# How might an antibody grip the B5 domain of a bacterial phenylalanine–tRNA ligase?

What does the binder face? The target is the B5 domain of the phenylalanine–tRNA ligase beta subunit from Thermosynechococcus vestitus, part of an enzyme that loads phenylalanine onto its tRNA. The binder is an antibody Fv, a heavy-chain and a light-chain variable domain. Structures and binding outcomes alike are computed here, not measured, so experiments could well disagree.

Target sequence: PLERTLTLRLEQVHRLLGAVVSEAEDSDEPAYLDPETVEELLSRLGFHLSRQETLEDELVVWSVTVPPYRFRDIEREVDLIEEIARLYGYDRFEE

Starting design: VH: EVQLVESGGGVVQPGRSLRLSCAASGFTFSKYSMHWVRQAPGKGLEWVAVILKYSGSTYYADSVKGRFTISRDNSKSTLYLQMNNLRAEDTAVYYCARNFRAYRSFGGPGSNGFGYWGQGTLVTVSS VL: QSVLTQPPSVSAAPGQKVTISCSGSSSIFGYNGVSWYQQLPGTAPKLLIYDNNKRPSGIPDRFSGSKSGTSATLGITGLQTGDEADYYCGTIDIRSEADVFGGGTKLTVL

Predicted starting complex, target first:
């Protein structure tokens, strides 16, 4: 059984996925996925996320453990970001 | 007023190197991810690279990966592009670009496009 | 060659309306907004539209944008001779981790 650890950067999540649609009706500013939402989404898919120590609060970086049954299809950071996009899109569908 | 001024372009032979600079003013440089975009003569726009504002992580177009290095010096409000092993197809006007807005939450570049561009500096790679 | 496809040229008379299309795959247009740029001859590009349909301050409302499915559209009404330029769409391509532009559309005002 093969396991992989990848680095995931919240800045890259935000760069690639952009602003998200807020479910709160009163928001008139763009929102981005917060780190807790990223953690919740990926943990539902079986990934283990561990925050790295950083020098700044705005800099959120994770070490992500890819379980063996995902080894062959989750190889790079962008693969994790696509999983976030797919699952988060599902969660938005209720409107 | 946001200003971006590129410099360092010129004529070089294939295989040689060149370093471009972009002097920024009129905004807090360290709060923005910065980009290079190029345009070959008579052709369209091609994104080249980005350097992220907090992590300093860099990402490149496949056409330049391994040959070009984007970097920044926040104390000098300056963006750089080190171009090694230059090829004829690298001939282009090189623009320094900034995203239109910086959003407050985690400061990502956003999907808001490139709102500010320099005038460009021409790089010609020919024998 | 470009992952975003634009017609190479469009034309119309002063005062008329044109639209410029930008087509991409569903994987490109699923999550990120489309931006539009005007490039007058000999100048740097200028942002006209961001996030599909929003205008920066100073861009007149005769420029409009929309996105539906795998296509985005720039609309220009009340054409002026000064609108003669190249127009580019742009977005982020998640899979390549890159910003991408369409091939450009030359607008001629006749």
């Amino acid at each position: 059984p093969l396991e992989r650890t990848l680095t995931l950067r919240l800045e890259q999540v935000h760069r690639l996925l952009g602003a998200v649609v807020s479910e709160a009706e009163d928001s008139d500013e763009p929102a981005y996925l917060d780190p807790e939402t990223v953690e919740e989404l990926l943990s539902r898919l079986g990934f283990h996320l561990s925050r790295q120590e950083t020098l700044e609060d705005e800099l959120v970086v994770w070490s992500v453990t890819v379980p063996p049954y995902r080894f062959r299809d989750i190889e790079r950071e962008v693969d994790l970001i696509e999983e976030i996009a797919r699952l988060y899109g599902y969660d938005r569908f209720e409107e | 007023e946001v200003q971006l001024v590129e410099s360092g372009g010129g004529v070089v032979q294939p295989g040689r190197s060149l370093r471009l600079s972009c002097a920024a003013s009129g905004f807090t440089f360290s709060k923005y991810s910065m980009h290079w975009v190029r345009q070959a003569p008579g052709k369209g726009l091609e994104w080249v690279a980005v350097i992220l504002k907090y992590s300093g992580s860099t990402y490149y177009a496949d056409s330049v990966k391994g040959r070009f290095t984007i970097s920044r010096d926040n104390s000098k409000s300056t963006l750089y592009l080190q171009m090694n092993n230059l090829r004829a197809e690298d001939t282009a006007v090189y623009y320094c670009a900034r995203n239109f807005r910086a959003y407050r939450s985690f400061g990502g570049p956003g999907s808001n496009g490139f709102g500010y561009w320099g005038q460009g500096t021409l790089v010609t790679v020919s024998s | 060659q470009s992952v975003l496809t634009q017609p190479p040229s469009v034309s119309a008379a002063p005062g008329q309306k044109v639209t410029i299309s930008c087509s991409g795959s569903s994987s490109i247009f699923g999550y990120n907004g489309v931006s539009w740029y005007q490039q007058l001859p000999g100048t740097a590009p200028k942002l006209l539209i961001y996030d599909n349909n929003k205008r920066p301050s100073g861009i007149p409302d005769r420029f409009s944008g929309s996105k539906s499915g795998t296509s985005a559209t720039l609309g220009i009404t009340g054409l002026q001779t000064g609108d003669e330029a190249d127009y580019y769409c742009g977005t982020i391509d998640i899979r390549s981790e890159a910003d991408v532009f369409g091939g450009g559309t030359k607008l001629t005002v006749l």

Residues are numbered sequentially along each chain as shown.

How does the starting design sit? In the model, both chains meet the target helix that runs through Glu11, Arg15 and Leu17. In CDR-H2, heavy-chain Leu52, Tyr54 and Ser55 gather around target Glu11, while Ser57 reaches target Arg9. CDR-H3 lies over a neighboring surface that includes target Tyr32 and Val60. From the light chain, Ile92 and Ile94 rest on target Leu16, Asp99 forms a salt bridge with target Arg15, and Arg95 forms another with target Glu82.

## 1. Heavy-chain Gly110 to proline

Heavy-chain Gly110, in CDR-H3, makes only slight contact with target Tyr32. Which better describes the variant with proline in place of Gly110: a stronger binder than the best design so far, here the starting design, or a weaker one?

Prediction: A weaker one. The starting design stays in place. The model gives no dependable placement for the proline, so its contacts cannot be read. Perhaps the loop needs glycine's small size and flexibility here, since proline is bulkier and more rigid.

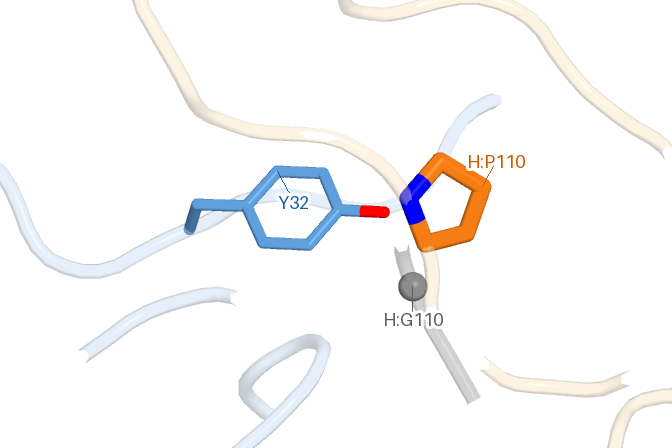
Close-up of proline (orange) in place of heavy-chain Gly110 (gray), with target Tyr32 in blue. In every panel, a dashed line is a polar contact in that particular model; the description keeps to bonds found in a majority of the models.

## 2. Light-chain Ile94 to lysine

Light-chain Ile94, in CDR-L3, packs against target Leu16 and Leu17, a greasy patch on the helix. Determine whether predicted binding rises after lysine takes the place of Ile94.

Prediction: No, it falls, and by a large margin. The starting design is kept. The modelled pose is too uncertain to show what lysine touches. A likely reason is that a charged side chain is a poor substitute for a hydrophobic one against two leucines.

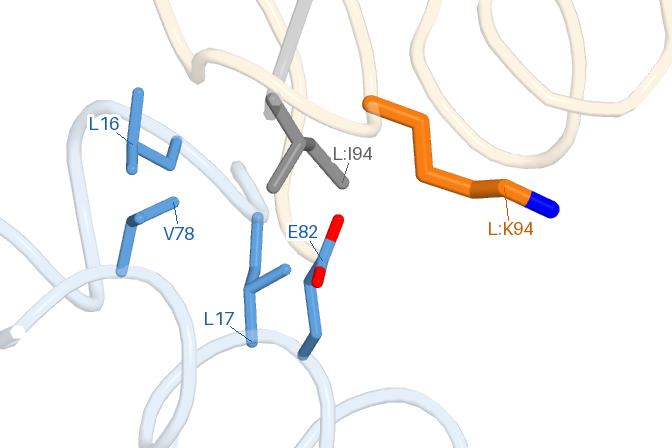
Close-up of lysine in place of light-chain Ile94, laid onto the earlier design's pose, with target Leu16, Leu17, Val78 and Glu82.

## 3. Light-chain Tyr31 to glutamate

Light-chain Tyr31, in CDR-L1, lays its aromatic ring against target Ala85. I would like to ask, if you don't mind, whether glutamate in place of Tyr31 is bad news for the binder's predicted binding.

Prediction: Yes, it's bad news, and the expected loss is large. The best design so far does not change. No reliable arrangement emerges for the glutamate. The substitution gives up an aromatic surface for a negative charge, which probably suits the small, nonpolar alanine less well.

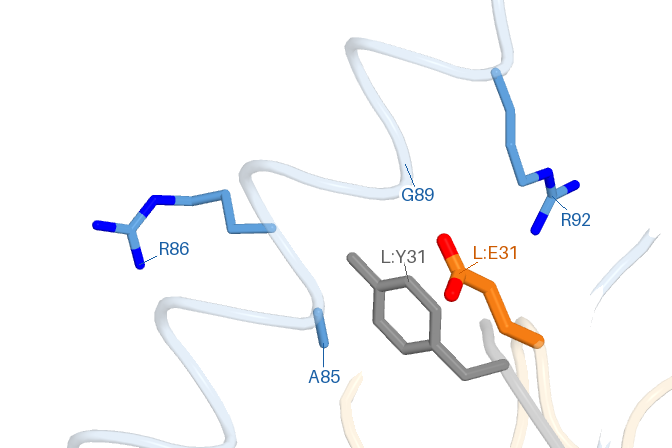
Close-up of glutamate in place of light-chain Tyr31, laid onto the earlier design's pose, with target Ala85, Arg86, Gly89 and Arg92.

## 4. Heavy-chain Lys53 to alanine

Heavy-chain Lys53, in CDR-H2, only grazes target Glu11, despite their opposite charges. Is the interaction with the target likely to be reinforced by alanine in place of Lys53?

Prediction: Yes, likely reinforced, and by a large margin. This variant becomes the best design so far, and Ala53 is carried forward. The backbone of Ala53 now hydrogen-bonds to target Glu11, and heavy-chain Leu52 adds packing on target Gln12. Heavy-chain Tyr103 leaves target Pro30 and Tyr32 for Glu11 and His14. Removing a long side chain may let this loop settle closer.

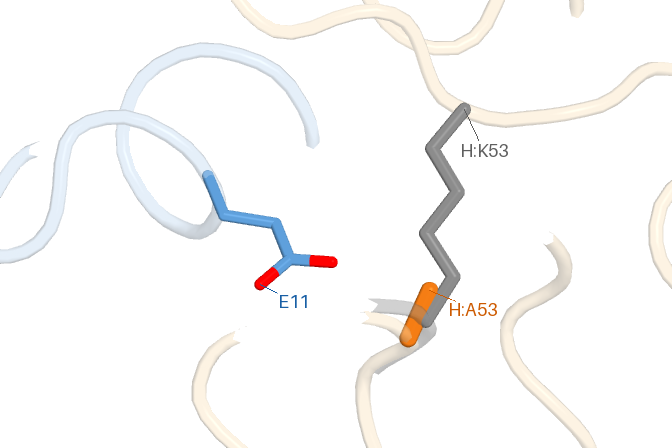
Close-up of alanine in place of heavy-chain Lys53, with target Glu11.

## 5. Light-chain Asp99 to tryptophan

Light-chain Asp99, in CDR-L3, pairs its negative charge with target Arg15 in a salt bridge. Which better describes the variant with tryptophan in place of Asp99: a stronger binder than the best design so far, or a weaker one?

Prediction: A weaker one, by a wide margin. The design with Ala53 remains the reference. The tryptophan has no trustworthy position in the model. Tryptophan carries no charge, so it cannot replace the salt bridge, and its bulk may be a further problem.

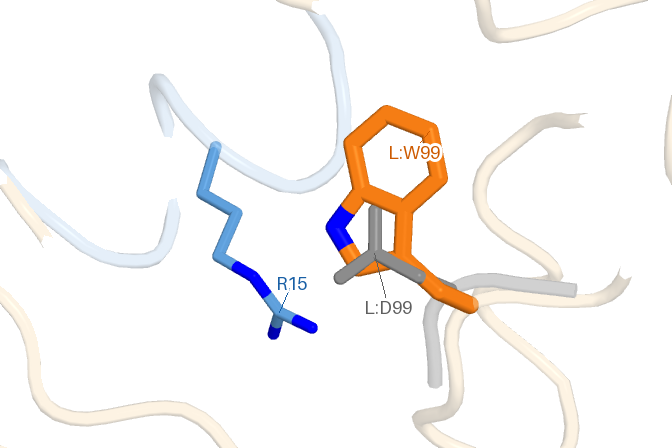
Close-up of tryptophan in place of light-chain Asp99, laid onto the earlier design's pose, with target Arg15.

## 6. Light-chain Ile94 to asparagine

In the best design so far, light-chain Ile94 packs on target Leu16. Asparagine is smaller than lysine and uncharged, but still polar. Determine whether predicted binding rises after asparagine takes the place of Ile94.

Prediction: No, it falls, again by a large margin. Ile94 is retained. As with lysine, the predicted pose is too unsure to interpret. Charge alone therefore seems not to be the issue; a polar side chain of either kind probably sits poorly against this leucine surface.

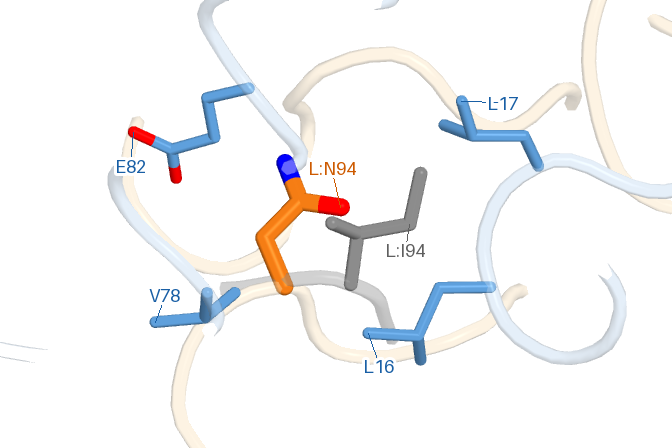
Close-up of asparagine in place of light-chain Ile94, with target Leu16, Leu17, Val78 and Glu82.

## 7. Heavy-chain Ser105 to histidine

The side chain of heavy-chain Ser105, in CDR-H3, hydrogen-bonds to the backbone of target Asp57, and the residue also packs on target Glu58. I would like to ask, if you don't mind, whether histidine in place of Ser105 is bad news for predicted binding.

Prediction: No, neither good nor bad. The variant is expected to bind about as well, and the best design so far keeps its serine. Histidine still packs on Glu58 but loses the hydrogen bond to Asp57. That bond may contribute little, or the larger ring may make up for it; the contacts do not settle which.

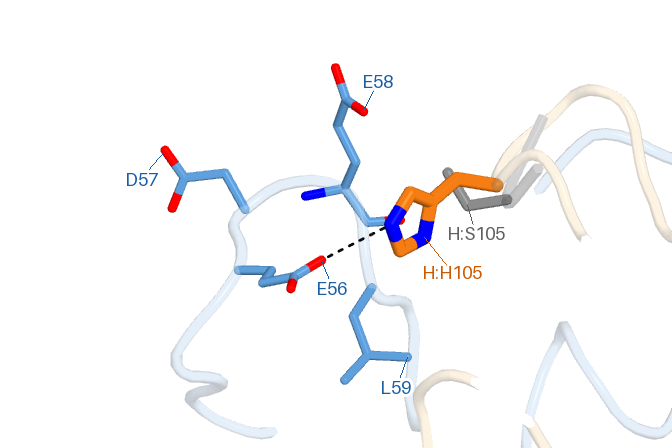
Close-up of histidine in place of heavy-chain Ser105, with target Glu56, Asp57, Glu58 and Leu59.

## 8. Heavy-chain Phe106 to glutamine

Next to Ser105, heavy-chain Phe106 packs its ring on target Pro35 and Val60. Is the interaction with the target likely to be reinforced by glutamine in place of Phe106?

Prediction: Yes, likely reinforced. The gain is plain, and Gln106 joins Ala53 in the best design so far. Glutamine itself has only slight contact with target Tyr32 and Glu58. Nearby, Ser105 gives up its bond to Asp57 and hydrogen-bonds to Glu58 through both backbone and side chain, while light-chain Ile94 regains packing on target Leu17. The benefit may come from these neighbors more than from glutamine's own contacts.

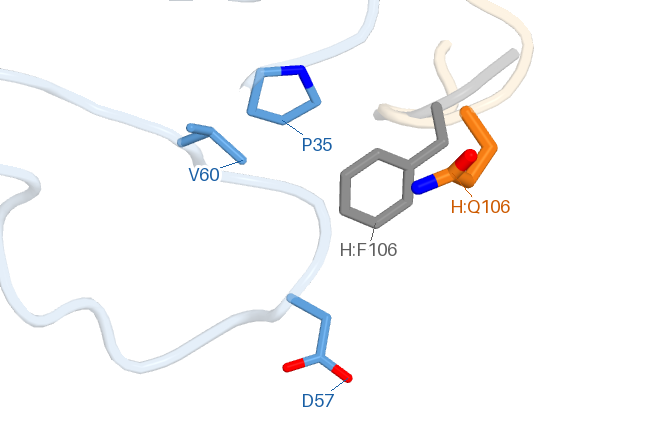
Close-up of glutamine in place of heavy-chain Phe106, with target Pro35, Asp57 and Val60.

## 9. Heavy-chain Leu52 to tyrosine

Heavy-chain Leu52, in CDR-H2, packs on target Glu11 and Gln12. Which better describes the variant with tyrosine in place of Leu52: a stronger binder than the best design so far, or a weaker one?

Prediction: A weaker one, and far weaker. Leu52 stays. The model does not commit to a placement for the tyrosine. Its larger ring and polar hydroxyl may simply not fit where leucine does.

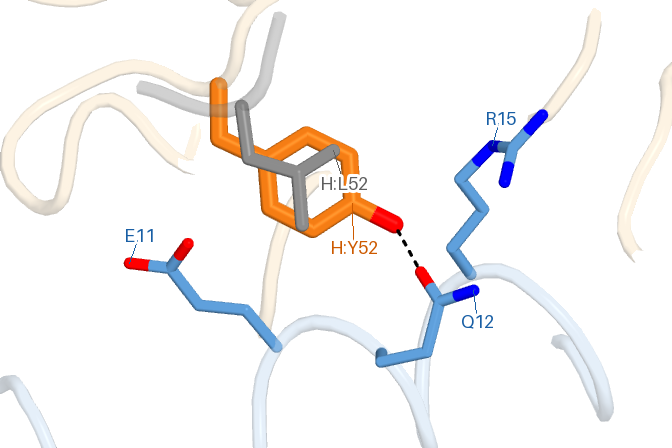
Close-up of tyrosine in place of heavy-chain Leu52, with target Glu11, Gln12 and Arg15.

## 10. Heavy-chain Gly56 to aspartate

Heavy-chain Gly56, also in CDR-H2, has no lasting contact with the target. Determine whether predicted binding rises after aspartate takes the place of Gly56.

Prediction: No, it stays flat. The best design so far keeps its glycine. Aspartate finds no lasting contact either, which fits the unchanged result: a new charge that meets nothing probably has little effect.

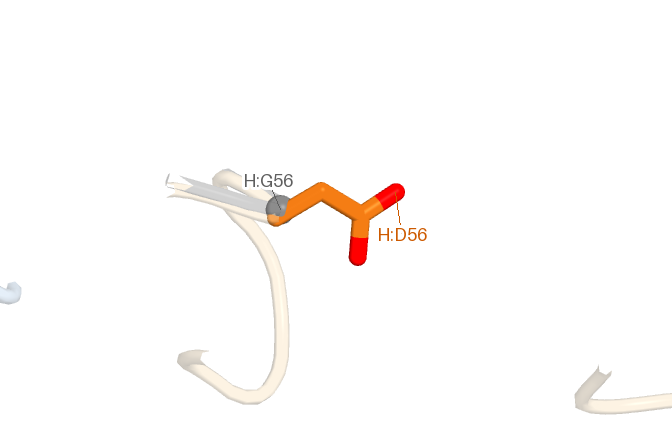
Close-up of aspartate in place of heavy-chain Gly56, where no target residue is close enough to be drawn.

## 11. Heavy-chain Ala53 to arginine

The backbone of heavy-chain Ala53 hydrogen-bonds to target Glu11. Arginine would return a long, positively charged side chain to this position. I would like to ask, if you don't mind, whether arginine in place of Ala53 is bad news for predicted binding.

Prediction: Yes, it's bad news, with a large expected loss. Ala53 is kept. The backbone bond to Glu11 survives, and heavy-chain Arg104 even gains a salt bridge with target Glu29. However, Leu52 loses Gln12, Tyr54 loses target Glu56, and Ser55 loses packing on target Arg9. A long side chain probably crowds this loop, whatever its charge might offer.

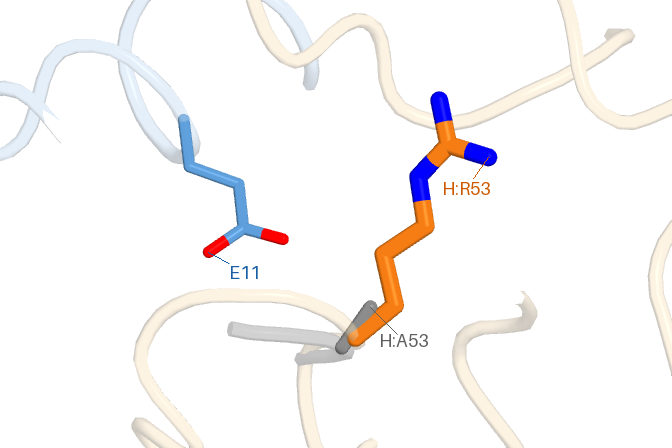
Close-up of arginine in place of heavy-chain Ala53, with target Glu11.

## 12. Heavy-chain Leu52 to tryptophan

Heavy-chain Leu52 still packs on target Glu11 and Gln12. Is the interaction with the target likely to be reinforced by tryptophan, a much larger hydrophobic residue, in place of Leu52?

Prediction: No, likely undermined, and severely. Leucine remains. Tryptophan packs on Glu11 and target Arg15, and heavy-chain Ser57 and Tyr59 form new hydrogen bonds to Glu11. In exchange, the backbone bonds from Ala53 and Tyr54 to Glu11 disappear. The extra bulk probably forces the loop out of its favored arrangement.

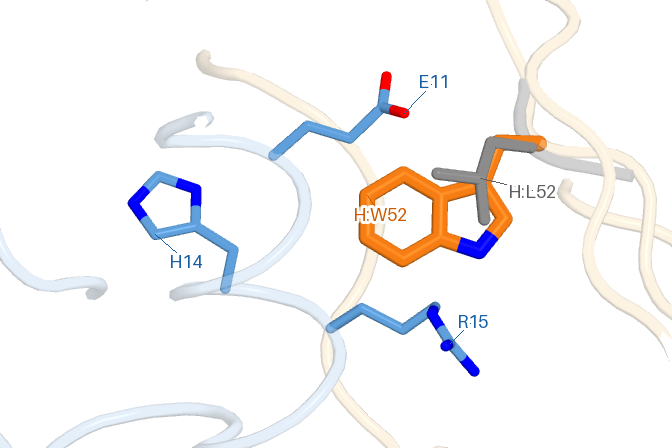
Close-up of tryptophan in place of heavy-chain Leu52, with the old binder laid onto the new pose and target Glu11, His14 and Arg15 drawn.

## 13. Heavy-chain Gly110 to arginine

In the best design so far, the backbone of heavy-chain Gly110 hydrogen-bonds to target Tyr32. Which better describes the variant with arginine in place of Gly110: a stronger binder than the best design so far, or a weaker one?

Prediction: A weaker one, by a plain margin. Gly110 stays. Arginine keeps the backbone bond, packs on Tyr32 and target His14, and hydrogen-bonds to His14. These added contacts do not explain the loss. The cost may lie in placing a large side chain where the loop favors a small residue.

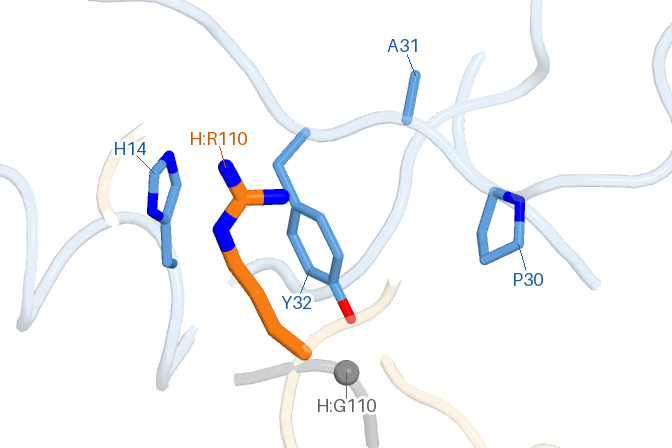
Close-up of arginine in place of heavy-chain Gly110, with target His14, Pro30, Ala31 and Tyr32.

## 14. Light-chain Gly30 to glutamate

Light-chain Gly30, in CDR-L1, has no lasting contact with the target, but it lies close to Tyr31 and Asn32, which do. Determine whether predicted binding rises after glutamate takes the place of Gly30.

Prediction: No, it falls, by a plain margin. Glycine is retained. Glutamate makes no lasting contact of its own, but the side chain of Asn32 loses its hydrogen bond to the backbone of target Arg15. The larger, charged residue may disturb its neighbor.

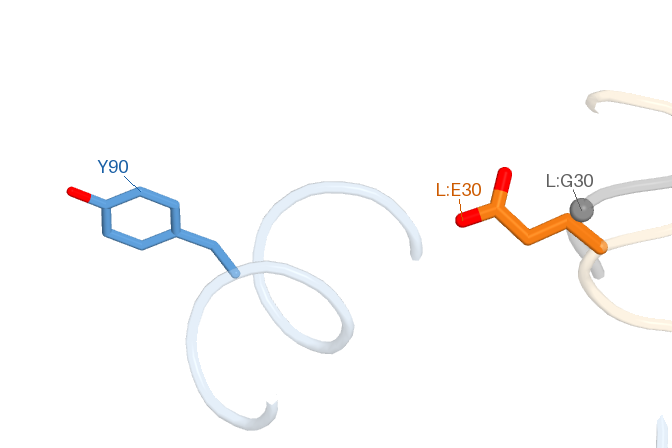
Close-up of glutamate in place of light-chain Gly30, with target Tyr90.

## 15. Heavy-chain Leu52 to valine

Valine is hydrophobic like leucine, only slightly smaller. Leucine packs on target Glu11 and Gln12 here. I would like to ask, if you don't mind, whether valine in place of heavy-chain Leu52 is bad news for predicted binding.

Prediction: Yes, it's bad news, and the expected loss is large. Leu52 holds its place. Valine keeps Glu11 but loses Gln12, and the whole pose shifts. The backbone bonds from Ala53 and Tyr54 to Glu11 vanish, as they do with tryptophan. Being hydrophobic is apparently not enough; leucine's size seems to matter too.

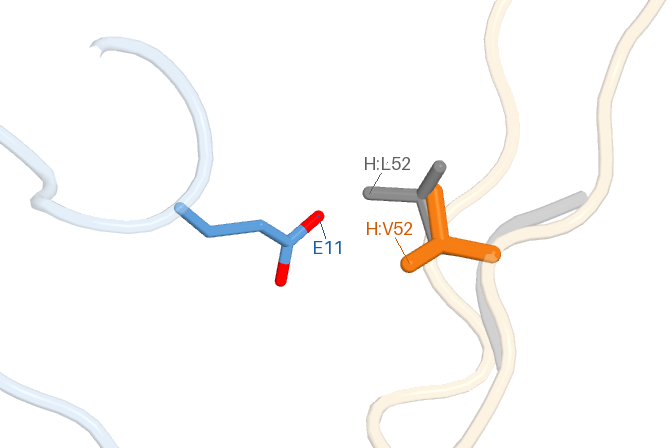
Close-up of valine in place of heavy-chain Leu52, with the old binder laid onto the new pose and target Glu11 drawn.

## 16. Heavy-chain Leu52 to asparagine

Asparagine is close to leucine in size but polar, and target Glu11 and Gln12 are polar as well. Is the interaction with the target likely to be reinforced by asparagine in place of heavy-chain Leu52?

Prediction: No, likely undermined, by a large margin. The best design so far is unchanged. Asparagine packs on Glu11 and gains a hydrogen bond to Gln12, yet light-chain Ile94 loses its packing on Leu17. The new bond evidently does not compensate in the model, perhaps because leucine's hydrophobic surface is missing.

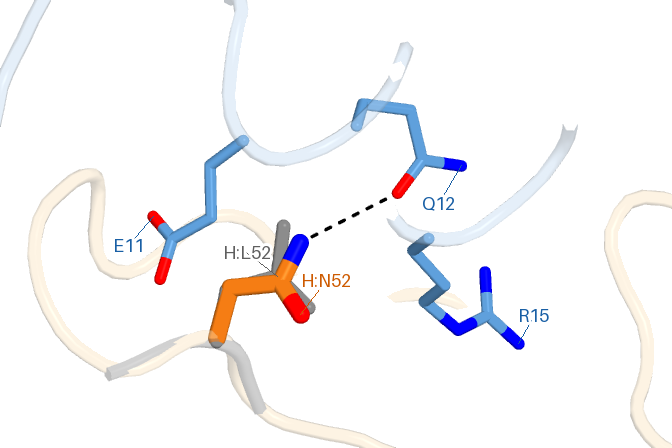
Close-up of asparagine in place of heavy-chain Leu52, with target Glu11, Gln12 and Arg15.

## Which design comes out on top?

The overall best carries two substitutions, alanine in place of heavy-chain Lys53 and glutamine in place of heavy-chain Phe106. It is predicted to bind far better than the starting design.

Final design: VH: EVQLVESGGGVVQPGRSLRLSCAASGFTFSKYSMHWVRQAPGKGLEWVAVILAYSGSTYYADSVKGRFTISRDNSKSTLYLQMNNLRAEDTAVYYCARNFRAYRSQGGPGSNGFGYWGQGTLVTVSS VL: QSVLTQPPSVSAAPGQKVTISCSGSSSIFGYNGVSWYQQLPGTAPKLLIYDNNKRPSGIPDRFSGSKSGTSATLGITGLQTGDEADYYCGTIDIRSEADVFGGGTKLTVL

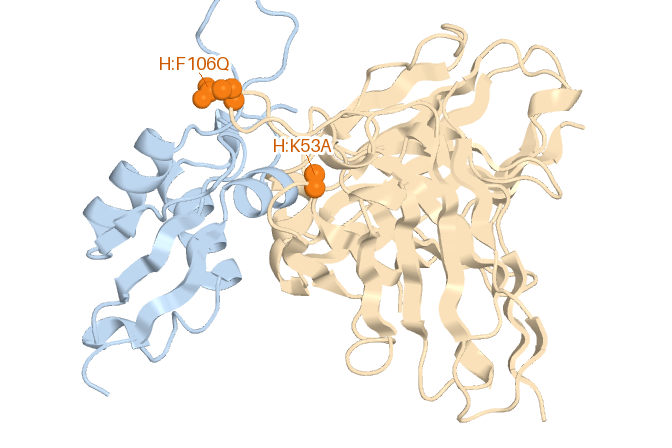
The whole final complex, with the target in pale blue, the binder in pale orange, and the side chains that differ from the start as orange spheres.

## What does this target want from a binder?

On the heavy chain, the predictions favor leucine at position 52, against target Glu11 and Gln12: larger, smaller and polar replacements are all expected to cost a great deal. At position 53 they favor a small residue whose backbone can bond to Glu11, and disfavor long, positively charged side chains. Glycine is preferred at position 110, even over an arginine that adds contacts. At position 106, glutamine is favored over phenylalanine, though the reason is less certain.

On the light chain, the predictions favor a hydrophobic residue at position 94, facing target Leu16 and Leu17, and a negative charge at position 99 to meet target Arg15. They also favor tyrosine at position 31, beside target Ala85, and glycine at position 30, though each of positions 99, 31 and 30 rests on a single variant.

What should be avoided? Chiefly polar side chains against the leucines, and bulk in the tight loops. Contact counting alone is a poor guide, since several variants gain contacts and are still predicted to bind worse. Heavy-chain Ser55, Ser57 and Tyr59 also touch the target, but no substitution tests them, so their importance remains open.